User: A tryptophan on a helix of the target touches several residues of this minibinder. The target is EACC1, an effector-associated constant component from an unclassified Streptomyces, possibly just one domain of it.

Target: MSELTIRFDGDDQEVAAHVKSLVGYLKDTEKLARAKIEAVKKPTKPGQMGGLEDFLRMFAEDPRVFIAALGMVGGWMNWLTPRRAPENFTVSVTCPNGAVISGTVRSAADASRLQEQLRRDCLPCEGAG

Starting binder: GLEEALAGLSPSMRKFYKKHYEFLKREYPDPGTEKEQEEKMAQNILMMKDEVKPLFAEEDANQ

Folding the sequences together gives this model.
């Protein structure tokens, strides 16, 4: 069982909204049902009713599940690009192999480039030895 | 366009992308025209296809 995490830079409320939306989207995807997908919340003070979502965490045994999930995140980033004027949309992935891959996404080309890097360096899916 | 991008996909992948498109439209409404939204989704399909395809490979091979 391997673990992958996805973090975003930004205002706490904006980050929480992205994490919540992505977790719901990925969990609603039937082909990813074998993965465990969760939003990890920030610590709360005693008496506080709930914490903000901090980052997304995913566990899976099949590397194809990680590849597909990252593809879905890529499509999601691409859909958002017209809504993010010149402001940075920065994504950080901590990969099952320990690598940390991050990038700023301002266009479809940026999203595609980041996704290619993730496929190449994050998930050794071809059994390279 | 969108219709052409979907036509190149298996039935299972088409179902997946329709659900994906409905999610994105609902959660992140796009101010563009319907045609502009469809072009954006067509680009989205091309971007995701190689990453998502392996999940459908076994199902599609058995059809």
């Amino acid at each position: 069982m391997s673990e992958l995490t996805i973090r975003f830079d930004g205002d706490d409320q904006e980050v929480a909204a992205h994490v919540k939306s992505l977790v719901g989207y990925l969990k609603d995807t039937e082909k990813l049902a074998r993965a465990k997908i969760e939003a990890v919340k920030k610590p709360t003070k005693p008496g506080q009713m709930g914490g903000l979502e901090d980052f997304l965490r995913m566990f899976a045994e099949d590397p194809r599940v990680f590849i597909a999930a990252l593809g879905m995140v890529g499509g999601w980033m691409n859909w958002l690009t017209p809504r993010r004027a010149p402001e940075n949309f920065t994504v950080s992935v901590t990969c099952p192999n320990g690598a940390v891959i991050s990038g700023t996404v301002r266009s479809a080309a940026d999203a595609s480039r980041l996704q290619e890097q993730l496929r190449r360096d994050c998930l050794p899916c071809e059994g390279a030895g | 366009g969108l219709e052409e991008a979907l036509a190149g996909l298996s039935p299972s992948m088409r179902k997946f992308y329709k659900k994906h498109y409905e999610f994105l439209k609902r959660e992140y409404p796009d101010p563009g025209t319907e045609k502009e939204q469809e072009e954006k989704m067509a680009q989205n399909i091309l971007m995701m296809k190689d990453e998502v395809k392996p999940l459908f490979a076994e199902e599609d091979a058995n059809q």

What does the first step, K19R with H20Q, do?

Expert: The modelled interaction is about unchanged. Every structure and every gain, loss or tie here is computed rather than measured. R19 keeps the salt bridge and backbone hydrogen bond to target D28, and Q20 still hydrogen-bonds to target Y25. The starting design remains the parent, the best so far.

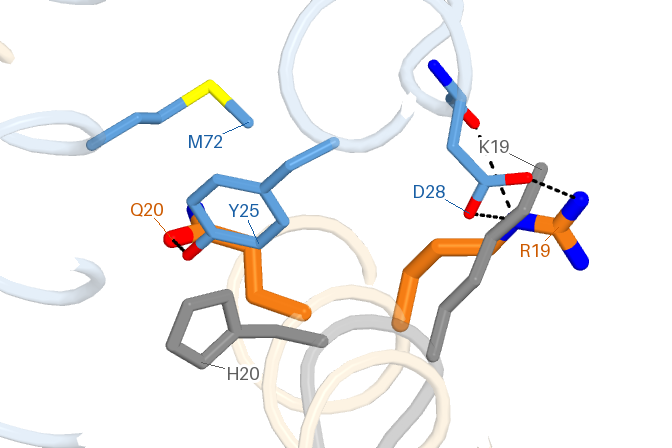
K19R and H20Q beside target Y25 and D28, with old side chains gray, new ones orange and target residues blue. Here and below, any dashes link polar atoms that lie close in one sampled model; the text follows the consensus of the predictions, so the two can differ.

User: And K19Y with N44Q?

Expert: This is expected to be a weaker binder. Tyrosine lacks the charge to pair with target D28, and glutamine may overreach the backbone of target G75, which N44 hydrogen-bonds. No reliable pose emerges to check either idea.

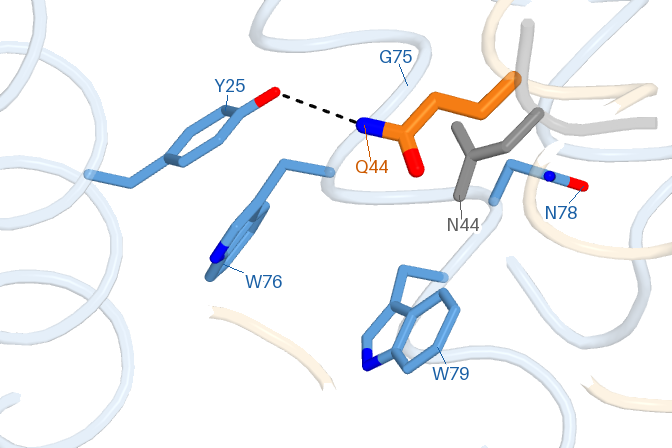
N44Q near target G75, N78 and W79.

User: What about D30E, P31R, P54K and F56K?

Expert: They are far inferior by the score. In the parent, binder D30, P54 and F56 rest against target W79, R64 and K31, respectively. The new lysines might repel the latter two, but the pose is uncertain.

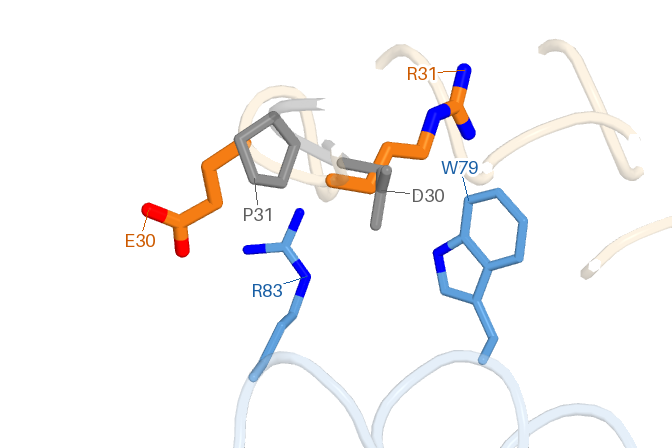
D30E and P31R, overlaid on the parent's pose, near target W79 and R83.

User: F16H, L24F, M41Q and E51M?

Expert: The score is essentially level, so the parent stays. M51 reaches further, to target L70, Q115 and R119, and Q41 meets target W79. However, H16 loses target M72, and F24 loses a backbone hydrogen bond to W79. Gains and losses may cancel.

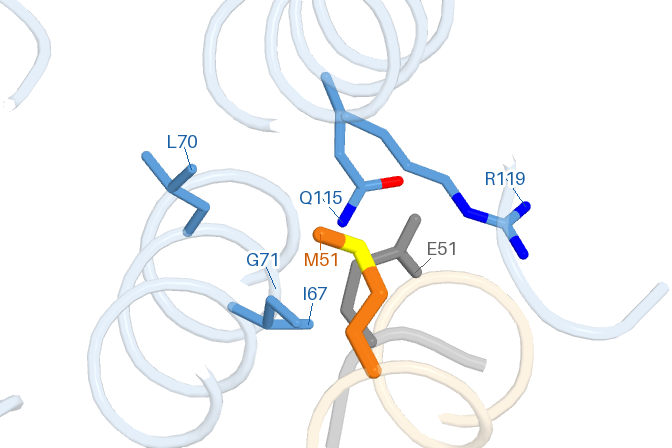
E51M among target I67, L70, Q115 and R119.

User: How do F23L, P29F, Q37E and N44D fare?

Expert: The modelled interaction gets much weaker. Leucine removes the ring lying against target Y25, and aspartate, unlike asparagine, cannot donate a hydrogen bond to target G75's carbonyl. Without a dependable pose, these are only possible causes.

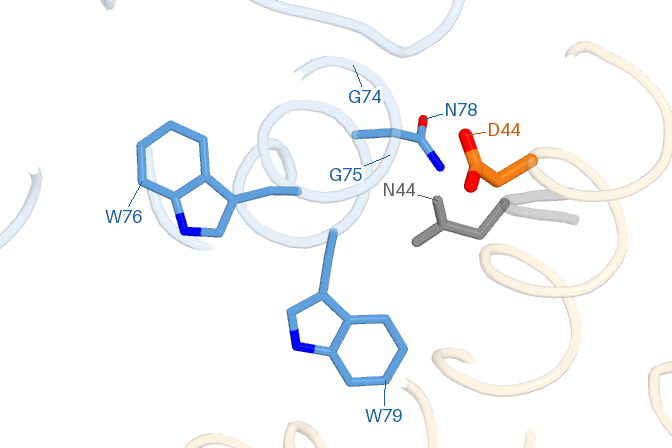
N44D, overlaid on the parent's pose, near target G75 and N78.

User: Suppose we take F16L and L24S.

Expert: Expect a much weaker binder. F16 covers target T29 and M72, while L24 sits against target W76 and W79. Shrinking both probably sacrifices hydrophobic packing, though the variant cannot be placed with confidence.

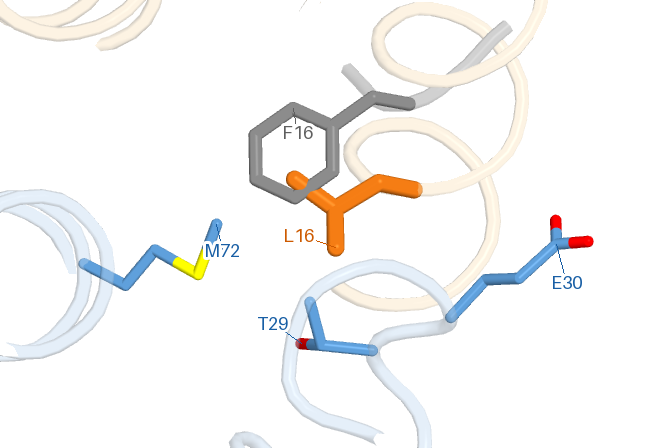
F16L near target T29 and M72.

User: E27D, K40R, N44F and E51K?

Expert: That combination is inferior by the score. It replaces K40 and N44, which hydrogen-bond to the target backbone at W79 and G75. Phenylalanine cannot do N44's job, but the uncertain pose leaves the cause open.

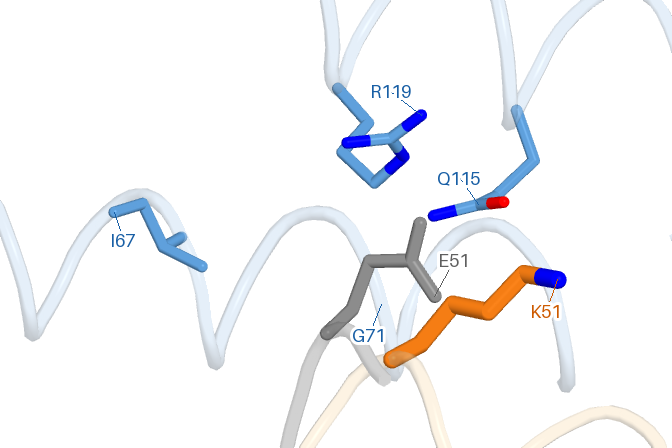
E51K near target I67, Q115 and R119.

User: What happens with P31R and E51S?

Expert: The modelled interaction gets much stronger, and this becomes the parent. R31 makes no steady contact here, and S51 keeps target I67 while leaving G71. Binder K40 shifts its backbone hydrogen bond from target W79 to N78, and binder E58 gains a salt bridge with target R64. A smaller residue 51 may let the helix settle, though neither change is tested alone.

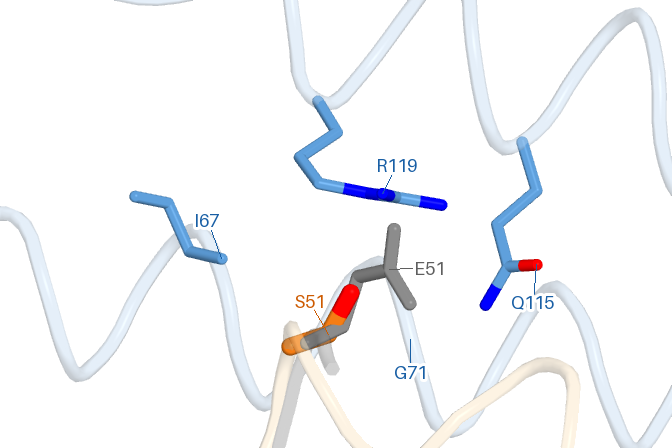
E51S beside target I67 and G71.

User: From there, F16L with N44E?

Expert: By the score, it is far inferior. L16 loses target M72. E44 trades hydrogen bonds with target G75 and N78 for one with Y25, and binder K19 lets go of target D28.

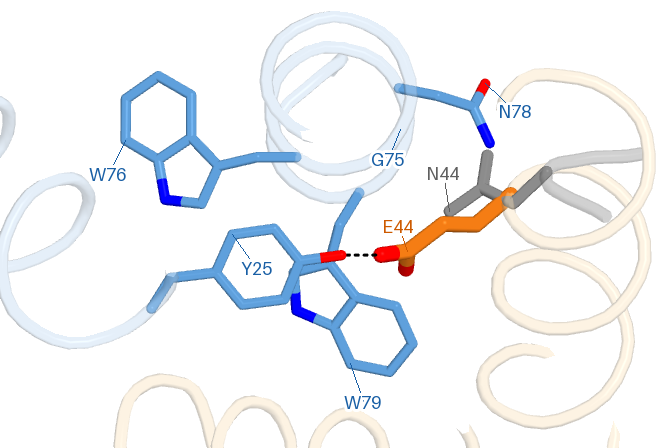
N44E among target Y25, G75 and N78.

User: M47Q and L55F?

Expert: A much weaker binder is expected. Q47 hydrogen-bonds to target S112 but gives up methionine's packing against N78 and A111. F55 adds target L32, while binder N44 loses its hydrogen bonds, suggesting the helix sits less well.

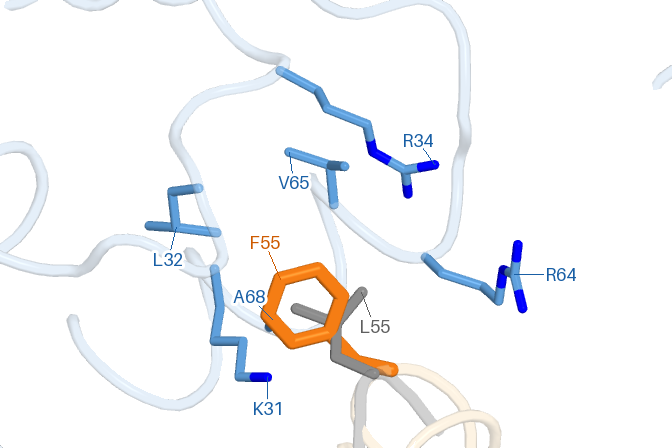
L55F near target K31, L32, R64 and A68.

User: How about E27T, M47N, F56D and E58D?

Expert: The modelled interaction weakens. D56 and D58 gain salt bridges with target K31 and R34, but T27 drops a hydrogen bond to target S21, and N47 loses methionine's packing. Exposed charge pairs may be poor compensation for nonpolar contact.

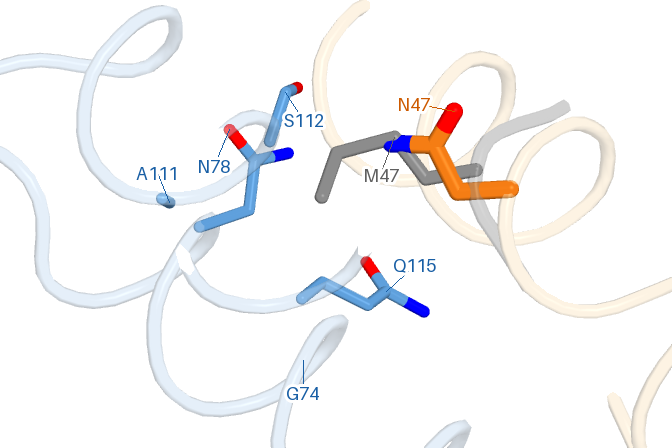
M47N near target N78, A111, S112 and Q115.

User: Y17F, K19R, H20Q and M48Q?

Expert: This is superior by the score and becomes the parent, retaining P31R and E51S. R19 and Q20 preserve the bonds to target D28 and Y25, Q48 lies over target G71, M72 and G75 as methionine did, and F17 has no lasting contact. Binder F23 and L24 gain packing around target Y25, but similar gains accompany the neutral first step, so the contacts leave the improvement largely unexplained.

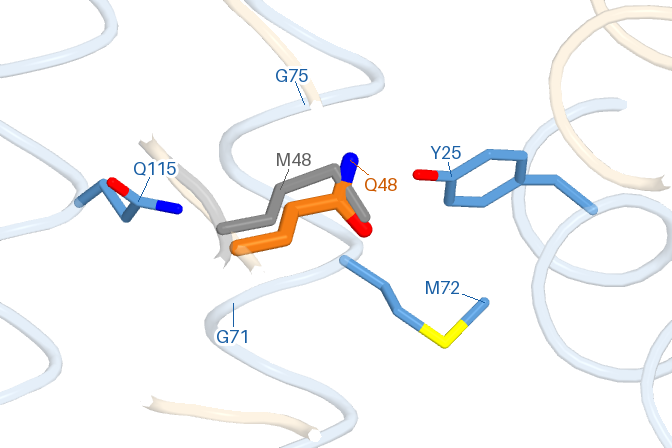
M48Q over target G71, M72 and G75.

User: Next, Q20M, L24A, Y28F and K40E?

Expert: The modelled interaction becomes far weaker. M20 loses the hydrogen bond to target Y25, and A24 no longer reaches that ring. Lacking a hydroxyl, F28 cannot bond to target S21 and W76. E40 pairs with target R83 but abandons N78, W79 and T81.

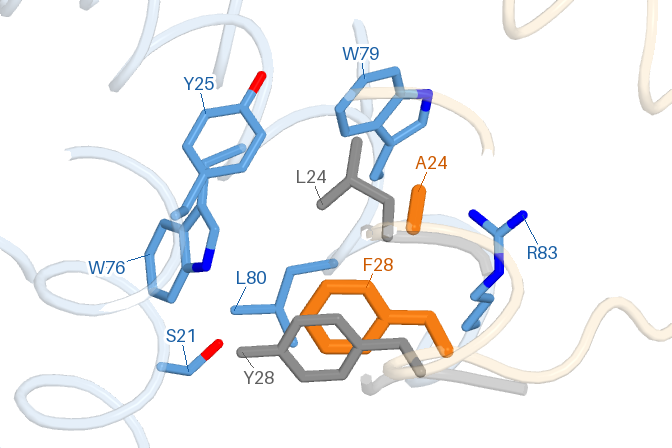
Y28F and L24A near target S21, Y25, W76 and W79.

User: R19P, Q20L, S51A and E59D?

Expert: These are expected to give a much weaker binder. P19 loses target D28 and may distort its own helix. L20 cannot hydrogen-bond to target Y25, and the shorter D59 loses the salt bridge with target K31. A51 still touches target I67.

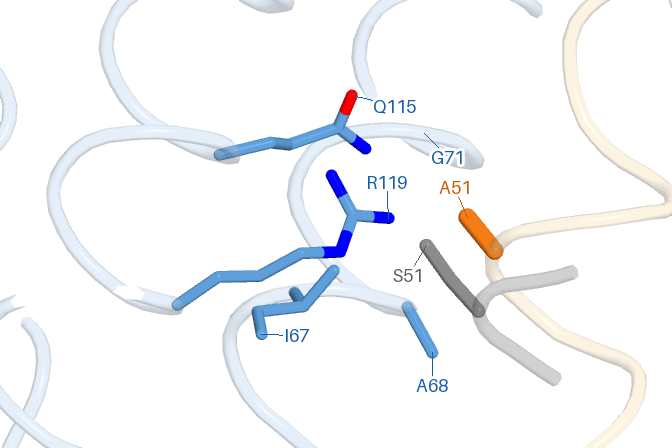
S51A beside target I67.

User: G32A, K40R, Q43K and Q48N?

Expert: The result is far inferior by the score. R40 keeps its charge and touches target W79, yet loses the hydrogen bonds to N78 and T81, so shape may matter here. N48 gains hydrogen bonds but leaves target M72 and G75. A32 and K43 make little or no contact.

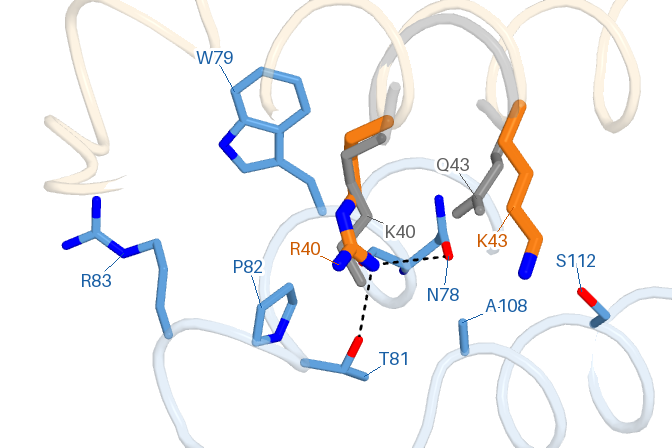
K40R and Q43K near target N78, W79, T81 and A108.

User: G32Y with N44T?

Expert: The modelled interaction is much weaker. Y32 gains packing and backbone hydrogen bonds around target W79, while binder R31 loses that ring. T44 keeps the bond to target N78 but not to G75. Losing the loop's flexible glycine may also hurt.

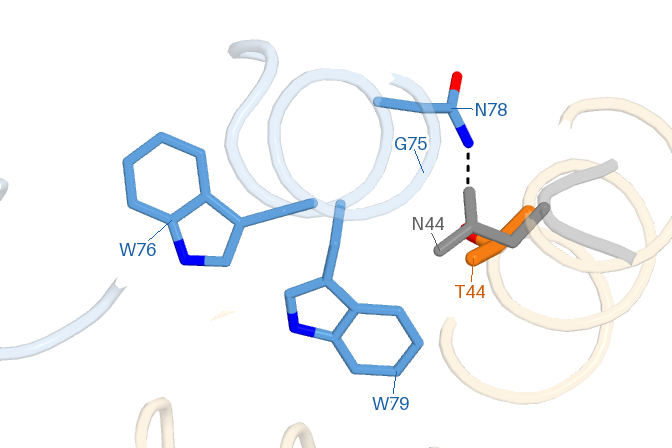
N44T beside target G75 and N78.

User: And F16M with F56E?

Expert: The expectation is a weaker binder. M16 keeps target M72 but swaps T29 for K31, and E56 only grazes K31 despite its opposite charge. The aromatic rings seem to fit better.

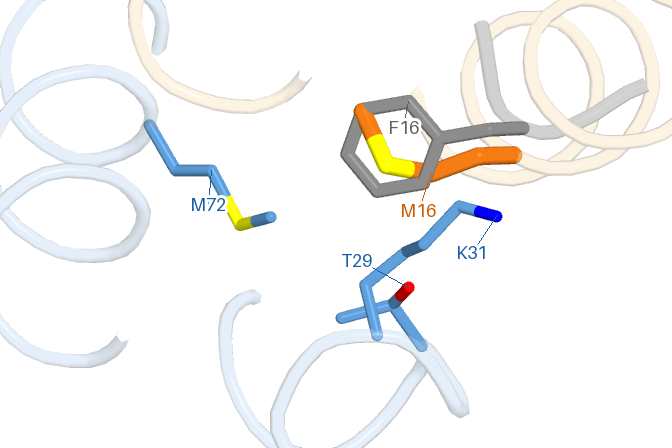
F16M near target T29, K31 and M72.

User: Which design is best overall, and what does this target want?

Expert: The best carries Y17F, K19R, H20Q, P31R, M48Q and E51S. It is expected to be a much stronger binder than the start, and its predicted interface is confident.

Final binder: GLEEALAGLSPSMRKFFKRQYEFLKREYPDRGTEKEQEEKMAQNILMQKDSVKPLFAEEDANQ

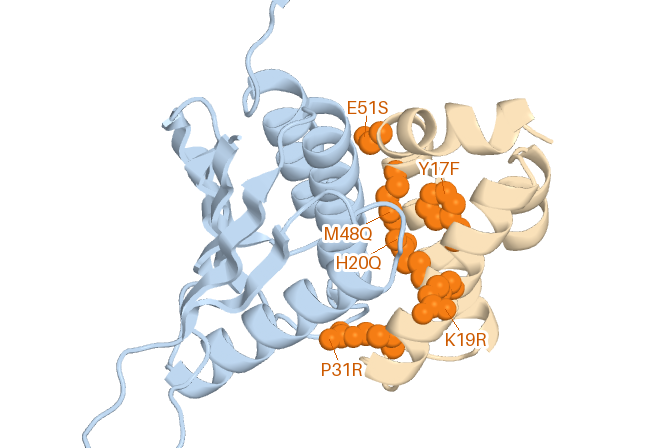
The final complex, with the target pale blue, the binder pale orange and changed side chains as orange spheres.

The predictions favor surrounding target W79 with rings and long side chains: binder Y21, L24, Y28, K40 and, in the final model, R31. They favor tyrosine at binder 28 for its bonds to target S21 and W76, lysine at 40 for target N78 and T81, and asparagine at 44 for the backbone of target G75.

Elsewhere they favor a positive charge at binder 19 facing target D28, a hydrogen-bonding side chain at 20 for target Y25, and a small serine at 51 beside target I67. Binder F16, F23, M47, L55 and F56 supply nonpolar packing, and E59 pairs with target K31.

The predictions argue against replacing N44, shrinking L24, making position 47 polar, or trading packing for surface salt bridges. Because every step combines changes, each single-position preference remains an inference.